Engineer: The target is a leptin-like protein from Syngnathinae, with this sequence: MEYITLAVLVFISHAWGTATAAHAPPNPVKMKHDIMWRSNQLLNKLVEKKYPNNATILGPPDQVDGLSSLTSLLEGYEDLIPSSESQVKAEIKSLKGFLDLWKKRHCGGDDRVKSTPAAGSALQLLQSYRTFVPIINVQAHLRVKNILTQLKDNKGNLDKC

The starting design is this minibinder: NEEEKRTLTLMLKLLMQNLDMAKEDGDKAYQREVKSFMIRVGRMLIKLGGMTQEEVEDMVRNM

Here is the predicted structure of the unmutated complex.
Amino acid sequence: MEYITLAVLVFISHAWGTATAAHAPPNPVKMKHDIMWRSNQLLNKLVEKKYPNNATILGPPDQVDGLSSLTSLLEGYEDLIPSSESQVKAEIKSLKGFLDLWKKRHCGGDDRVKSTPAAGSALQLLQSYRTFVPIINVQAHLRVKNILTQLKDNKGNLDKC
Amino acid sequence: NEEEKRTLTLMLKLLMQNLDMAKEDGDKAYQREVKSFMIRVGRMLIKLGGMTQEEVEDMVRNM
Repeated sequence: MEYITLAVLVFISHAWGTATAAHAPPNPVKMKHDIMWRSNQLLNKLVEKKYPNNATILGPPDQVDGLSSLTSLLEGYEDLIPSSESQVKAEIKSLKGFLDLWKKRHCGGDDRVKSTPAAGSALQLLQSYRTFVPIINVQAHLRVKNILTQLKDNKGNLDKC
Repeated sequence: NEEEKRTLTLMLKLLMQNLDMAKEDGDKAYQREVKSFMIRVGRMLIKLGGMTQEEVEDMVRNM
């Protein structure tokens, strides 16, 4: 009795603002499509920004290797972008939020220590020079652009934890 | 060390690209900020043996 009442309240609260057929949470295909759409919108904005197109990149290339690497890299590079870039920072944080929700659903909410692959060495290098704001600002934007390009080129990164 | 010199040399190259973009955009305040970082990197390179005093002075005169 109490369980049935509680279940109805939970479904009603999650389905508020949508048609009755949308009582259940979004299916996995829709969640991944929404993530890819948001990622591509942000990537398009980053491509349109005027940065030196042939700029030398500090540190080794990033390797996106699943959701843990993707979310860790986005978090690290977002933190390096200065607060004056509030719009792009907010968009990266939003995308990471959707990725975190998907990761929790697809990977079972594992809170284990995140893997820090070769991306950690490039991120650590940029962090050590973070006071050189003109350089680090450009480098962080180029790094996010590269990460989102890798996601666009291989959607399978959304299936690996 | 040699890795630090290489990194600072690349950072100077990046600052030169930022300066070129700032000039294209007409952002004089940003140009001044970038130039100050270029001087800072140049002085660090002098200490490490990655640039000469004359090279840094020439950079300043042309920027």

Analyst: All structures here are generated by a model, and all effects on binding are predicted from them rather than measured.

Engineer: The first step changes binder leucine 10 to asparagine. Leu10 rests against the target's Thr56 and Leu58. What happens?

Analyst: The variant underperforms the starting design in silico by a wide margin. It has no reliable placement on the target. A small polar amide is probably a poor replacement for leucine against this largely nonpolar patch of loop, so Leu10 stays.

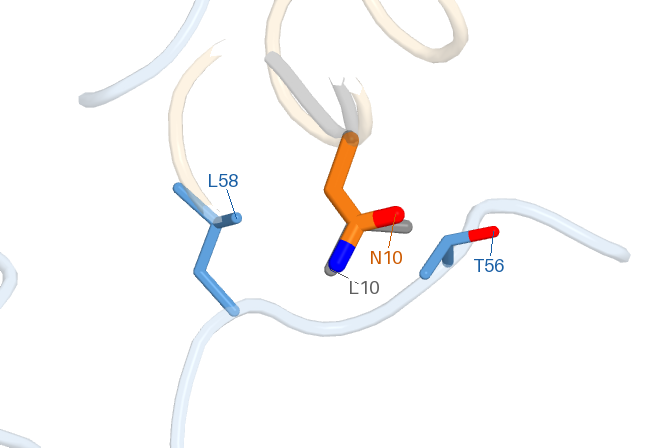
Binder leucine 10 to asparagine, overlaid on the earlier pose, with the old side chain gray, the new one orange and target Thr56 and Leu58 blue. Dashes in these pictures mark polar contacts in a single prediction; a bond that most other predictions lack is treated as absent in the text.

Engineer: What about changing phenylalanine 37 to valine and methionine 44 to leucine, in the binder's second helix? Both touch target Phe132, and Phe37 also meets Pro134.

Analyst: The pair outperforms the start in silico and becomes the best design so far. Both positions keep their partners, while binder Glu33 gains contact with target Pro134 and binder Arg40 hydrogen bonds to the backbone of target Thr131. Less bulk may let the helix settle against this loop, though neither substitution can be credited alone.

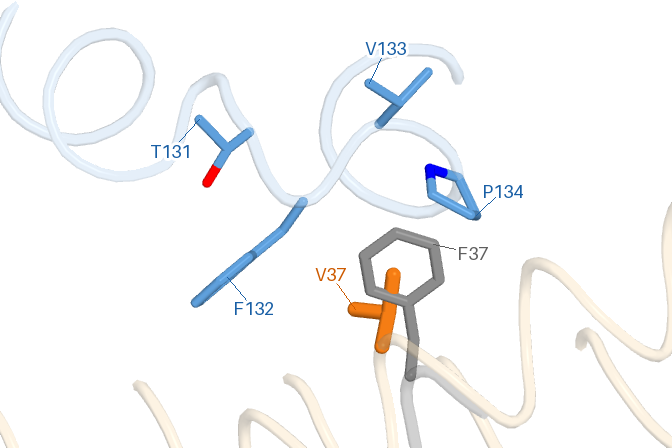
Binder phenylalanine 37 to valine, beside target Thr131, Phe132, Val133 and Pro134.

Engineer: Binder Val37 now lies against target Phe132 and Pro134. How does valine 37 to asparagine fare?

Analyst: In silico, it outperforms the valine version and is carried forward. Asn37 touches the same residues, so the contacts do not explain the gain.

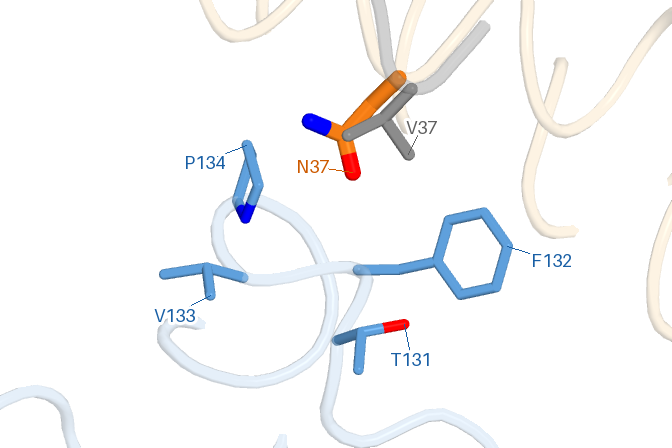
Binder valine 37 to asparagine, with the target stretch from Thr131 to Pro134.

Engineer: Next come glutamate 4 to lysine and leucine 10 to phenylalanine. Binder Glu4 grazes target Tyr129, and binder Leu10 sits against target Thr56 and Leu58.

Analyst: The result is about level with the best design so far, and neither is kept. Lys4 still only brushes Tyr129, and Phe10 covers the same patch as leucine, suggesting room for a larger hydrophobic group there.

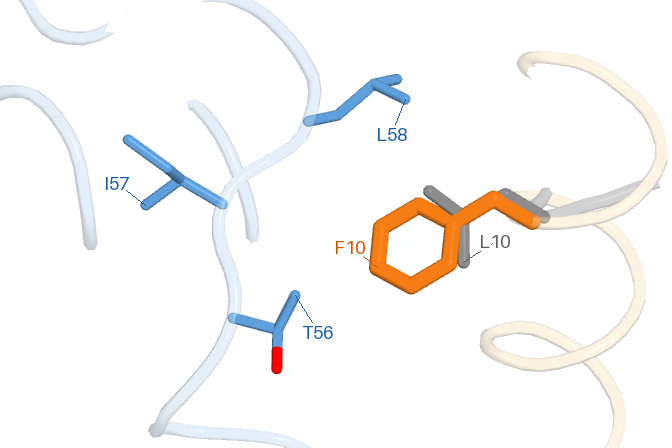
Binder leucine 10 to phenylalanine, near target Thr56, Ile57 and Leu58.

Engineer: And glutamate 54 to glutamine? Glu54, in the binder's third helix, has no lasting contact with the target.

Analyst: The prediction is essentially unchanged, so Glu54 stays. Glutamine makes no lasting contact either, which is probably why removing the charge matters little.

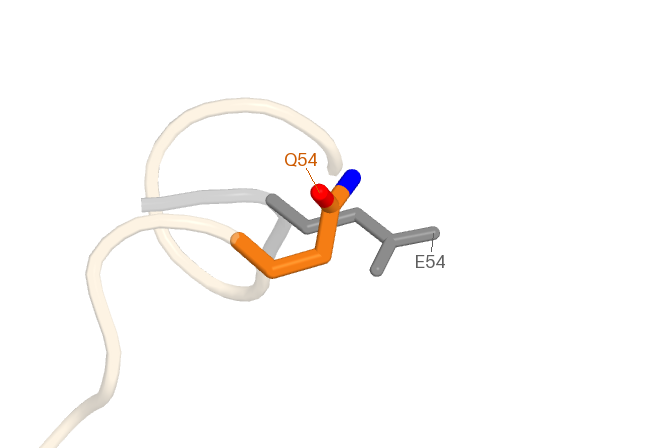
Binder glutamate 54 to glutamine, with no target residue near enough to draw.

Engineer: Binder Asn37 contacts target Phe132 and Pro134. What does asparagine 37 to serine do?

Analyst: It roughly ties in silico, and Asn37 is retained. The shorter serine reaches Pro134 but not Phe132, so this position's contact with the ring seems dispensable.

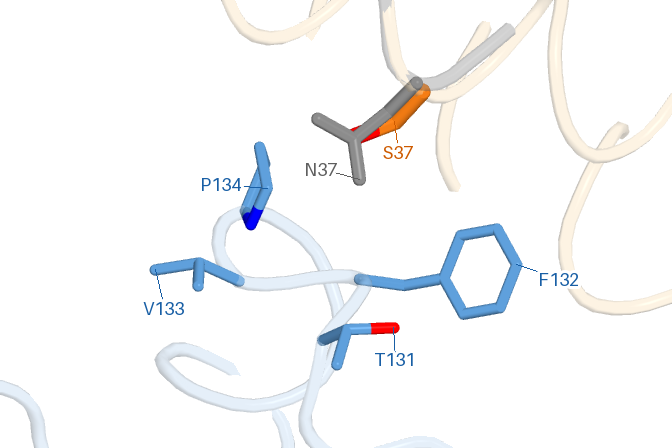
Binder asparagine 37 to serine, alongside target Thr131 through Pro134.

Engineer: This step combines glutamate 4 to aspartate with leucine 44 to valine. Binder Glu4 skims target Tyr129, while binder Leu44 leans on target Phe132.

Analyst: Together they heavily underperform the best design so far in silico. Asp4 gains a hydrogen bond to Tyr129, but Val44 has no stable contact, and binder Met21 loses target Lys50. Valine is shorter and less suited to helices than leucine, which may contribute, but the two effects are not separated.

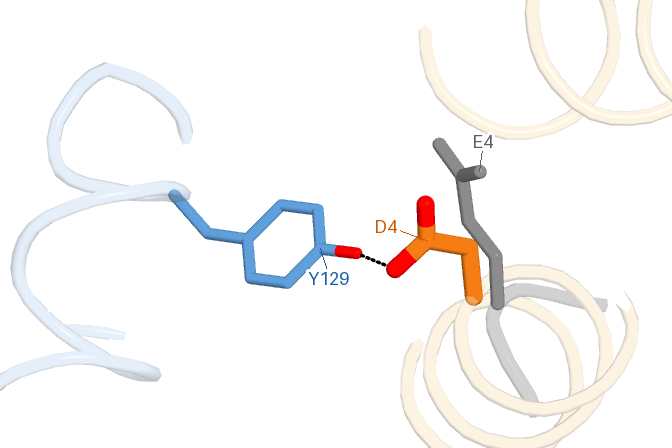
Binder glutamate 4 to aspartate, next to target Tyr129.

Engineer: How about arginine 40 to leucine with leucine 44 to serine? Both binder residues touch target Phe132, and Arg40 also hydrogen bonds to the backbone and side chain of target Thr131.

Analyst: That variant underperforms in silico and is dropped. Leu40 scarcely reaches Phe132, and Ser44 has no consistent partner. A leucine side chain cannot form hydrogen bonds, so the cost could come from losing those, from uncovering the ring, or both.

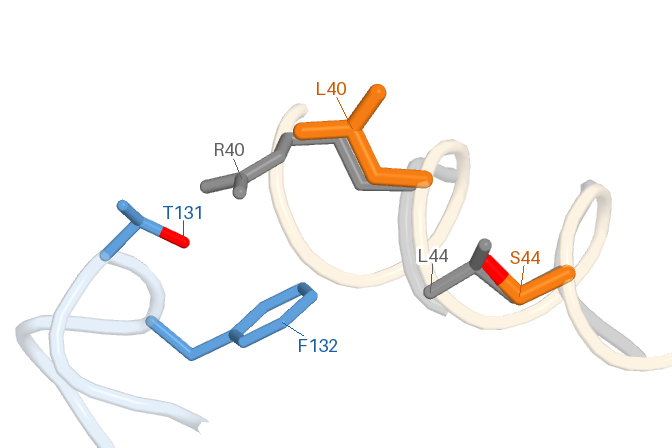
Binder arginine 40 to leucine and leucine 44 to serine, with target Thr131 and Phe132.

Engineer: In the binder's first helix, take asparagine 18 to tryptophan and methionine 21 to tyrosine. Asn18 hydrogen bonds to the backbone of target Pro134, and Met21 lies on target Lys50 and Pro52.

Analyst: In silico, this underperforms severely. No dependable bound arrangement emerges. Two large aromatic side chains may crowd this part of the interface, though either could be responsible.

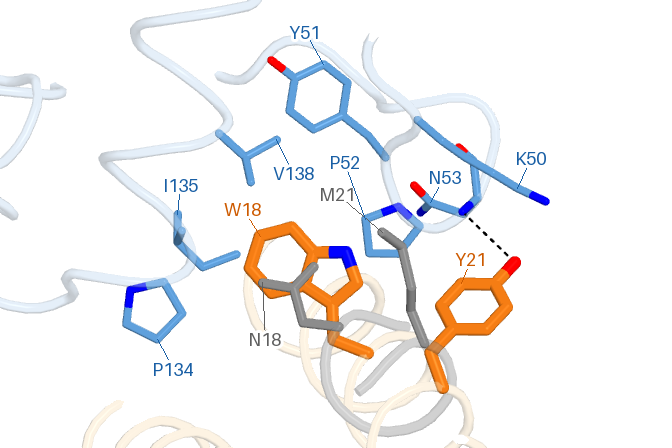
Binder asparagine 18 to tryptophan and methionine 21 to tyrosine, among target residues including Lys50, Pro52, Pro134 and Val138.

Engineer: What of leucine 10 to isoleucine, where the binder meets target Thr56 and Leu58?

Analyst: It comes out about even with the best design so far, which keeps Leu10. Ile10 touches only Leu58. With phenylalanine also tolerated and asparagine not, hydrophobic character appears to matter more here than exact shape.

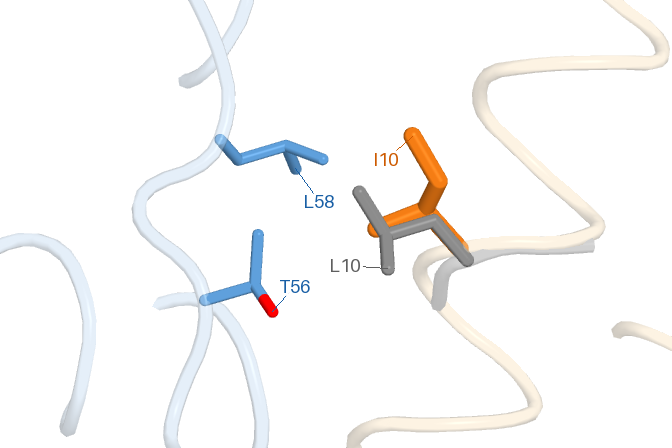
Binder leucine 10 to isoleucine, beside target Thr56 and Leu58.

Engineer: Binder Leu15 presses against target Ile135. What follows from leucine 15 to arginine?

Analyst: The design greatly underperforms in silico. Its position on the target becomes uncertain, plausibly because a long, charged side chain is costly to bury against isoleucine.

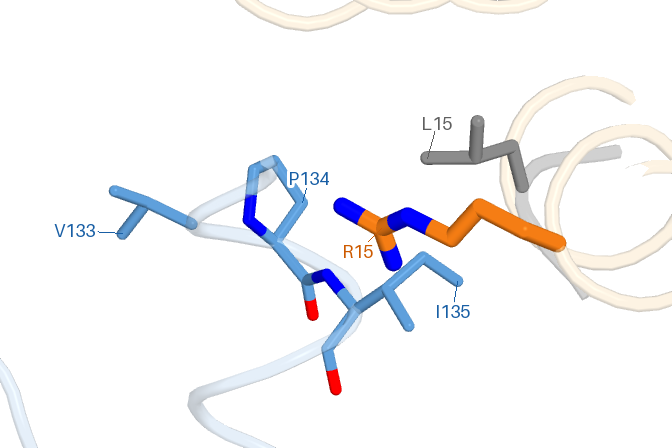
Binder leucine 15 to arginine, overlaid on the earlier pose by target Val133, Pro134 and Ile135.

Engineer: The next step pairs glutamine 17 to methionine with leucine 44 to tyrosine. Binder Gln17 lightly touches target Pro52, and binder Leu44 contacts target Phe132.

Analyst: This combination underperforms the best design so far in silico. Met17 meets target Asn53 and Tyr44 still lies against Phe132, so the contacts offer no clear reason.

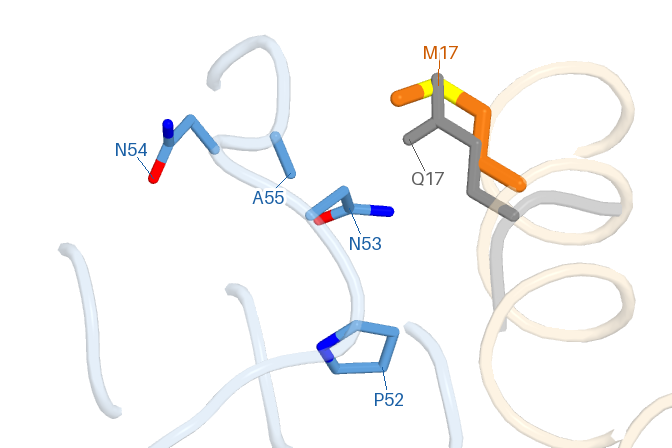
Binder glutamine 17 to methionine, near target Pro52, Asn53, Asn54 and Ala55.

Engineer: And leucine 15 to phenylalanine, at the binder's contact with target Ile135?

Analyst: It underperforms sharply in silico. The ring reaches target Phe132 and Pro134 as well as Ile135, but binder Asn18 loses its hydrogen bond and binder Met21 loses target Lys50. The extra bulk seems to win local contact by displacing its neighbours along the helix.

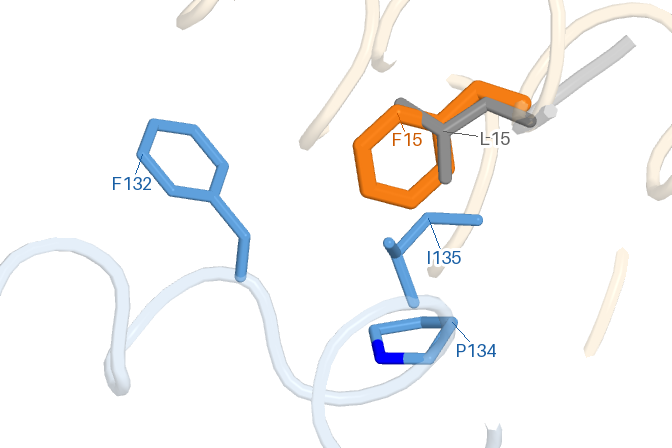
Binder leucine 15 to phenylalanine, with target Phe132, Pro134 and Ile135.

Engineer: What if the substitution is leucine 15 to glycine, at that same contact with target Ile135?

Analyst: Glycine underperforms leucine in silico by a long way. The complex has no convincing geometry. Glycine probably leaves a hydrophobic gap, and its flexibility may also loosen the helix.

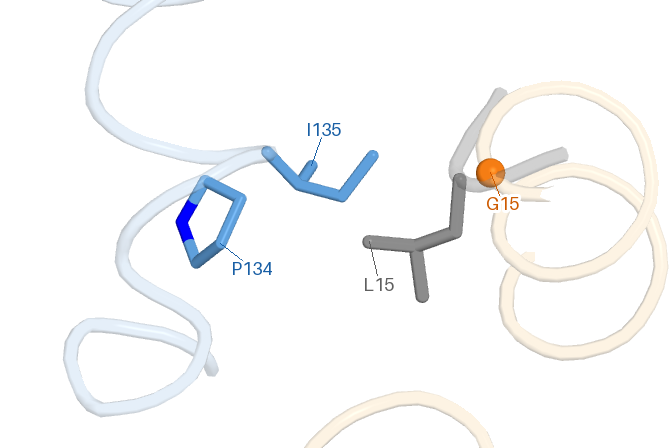
Binder leucine 15 to glycine, superimposed on the earlier pose near target Pro134 and Ile135.

Engineer: Binder Asn18 hydrogen bonds to the backbone of target Pro134. What comes of asparagine 18 to arginine?

Analyst: This step underperforms by a large margin in silico, with no well-defined way of docking. Arginine can donate hydrogen bonds too, but its length and charge probably suit these nonpolar surroundings poorly.

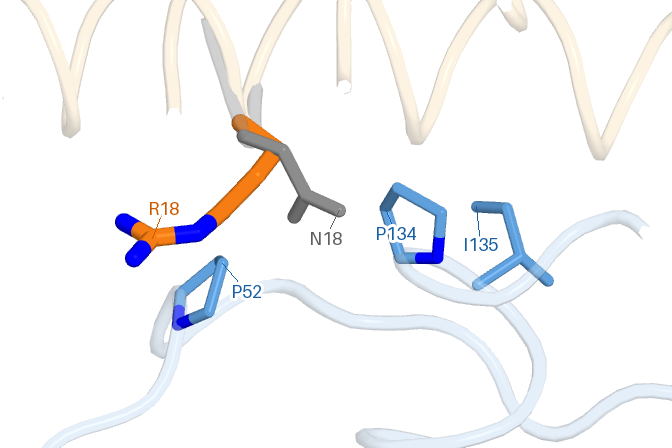
Binder asparagine 18 to arginine, overlaid on the earlier pose beside target Pro52, Pro134 and Ile135.

Engineer: Now methionine 11 to glutamate, with arginine 40 to histidine. Binder Met11 touches target Leu58, Tyr129 and Phe132, while binder Arg40 hydrogen bonds to target Thr131 and rests on Phe132.

Analyst: The pair underperforms in silico and is set aside. The binder docks differently, with Glu11 against target Pro26 and Leu101, and His40 just brushing target Ala24, Pro25 and Pro26. A charge in the hydrophobic cluster and a shorter reach toward Thr131 could each disfavor the original site.

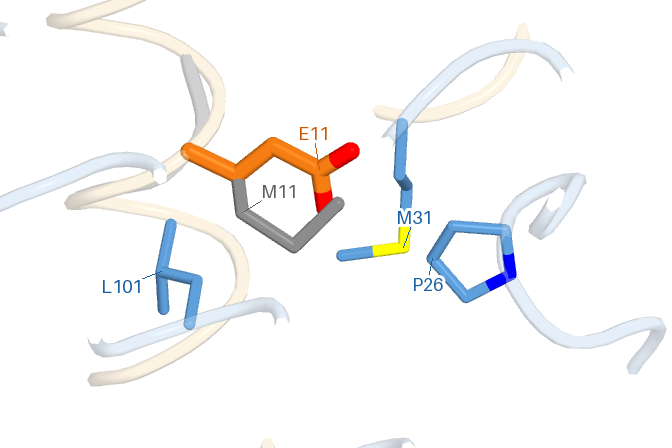
Binder methionine 11 to glutamate, with the old binder overlaid on the new pose near target Pro26, Met31 and Leu101.

Engineer: How does leucine 15 to tryptophan compare, again where the binder touches target Ile135?

Analyst: In silico it underperforms drastically. No trustworthy placement is found, and the likeliest reading is that the double ring does not fit a space that suits leucine.

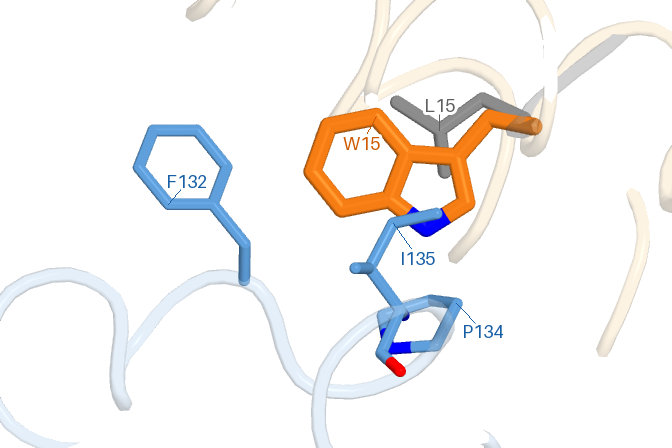
Binder leucine 15 to tryptophan, superimposed on the earlier pose with target Phe132, Pro134 and Ile135.

Engineer: And leucine 15 to phenylalanine together with asparagine 18 to tyrosine? Binder Leu15 meets target Ile135, and binder Asn18 hydrogen bonds to the backbone of target Pro134.

Analyst: The combination strongly underperforms in silico, leaving the binding geometry unresolved. Phenylalanine alone is already costly, so tyrosine's share is unknown, but it brings no rescue.

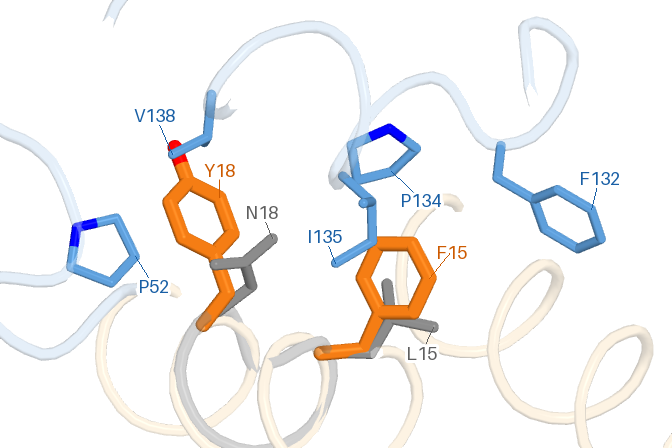
Binder leucine 15 to phenylalanine and asparagine 18 to tyrosine, overlaid on the earlier pose among target Pro52, Phe132, Pro134, Ile135 and Val138.

Engineer: What about asparagine 18 to leucine, where the binder hydrogen bonds to target Pro134?

Analyst: It outperforms the best design so far in silico and is kept. Leu18 gives up the hydrogen bond but nestles against target Pro52, Pro134 and Val138. Binder Met11 gains target Ile135 and binder Gln17 settles onto Pro52, while binder Leu14 loses target Thr56. Filling this nonpolar hollow with a medium-sized hydrophobic group appears to be worth more than the bond.

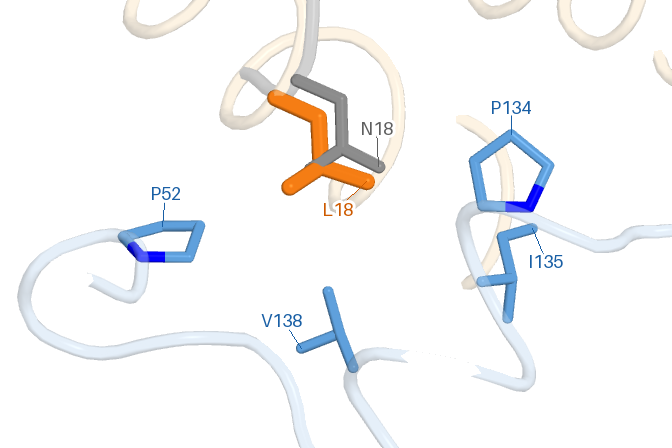
Binder asparagine 18 to leucine, with target Pro52, Pro134, Ile135 and Val138.

Engineer: Which design is best overall?

Analyst: The one carrying asparagine 18 to leucine, phenylalanine 37 to asparagine and methionine 44 to leucine. It far outperforms the start in silico, with a confidently predicted interface. Its sequence is: NEEEKRTLTLMLKLLMQLLDMAKEDGDKAYQREVKSNMIRVGRLLIKLGGMTQEEVEDMVRNM

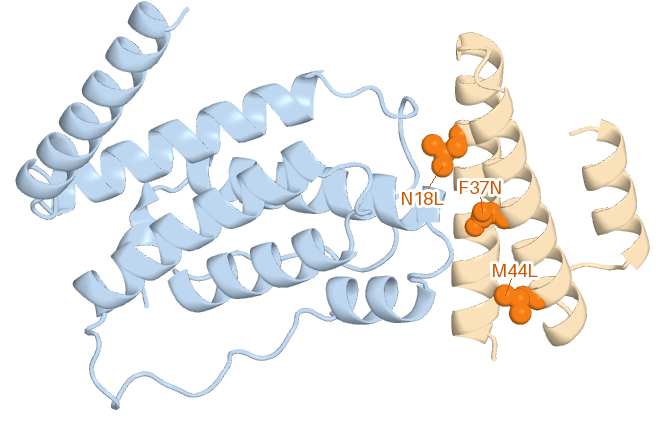
The whole final complex, with the target pale blue, the binder pale orange and the side chains that differ from the start as orange spheres.

Engineer: What does this target want from a binder?

Analyst: The predictions favor a hydrophobic face on the binder's first helix, with Leu10, Met11, Leu14, Leu15, Leu18 and Met21 covering target Pro52, Leu58, Tyr129, Phe132, Pro134, Ile135 and Val138. Position 10 accepts several hydrophobic shapes, whereas 15 and 18 prefer leucine among the residues tried. On the second helix, they favor a small polar residue at 37 and Arg40 hydrogen bonding to target Thr131. Leucine at 44 is less certain, since it never changes alone and is not among the final design's contacts.

They disfavor asparagine at 10, glycine or aromatic rings at 15, and arginine at 15 or 18. Paired substitutions also caution against aromatic bulk at 18 and charge at 11.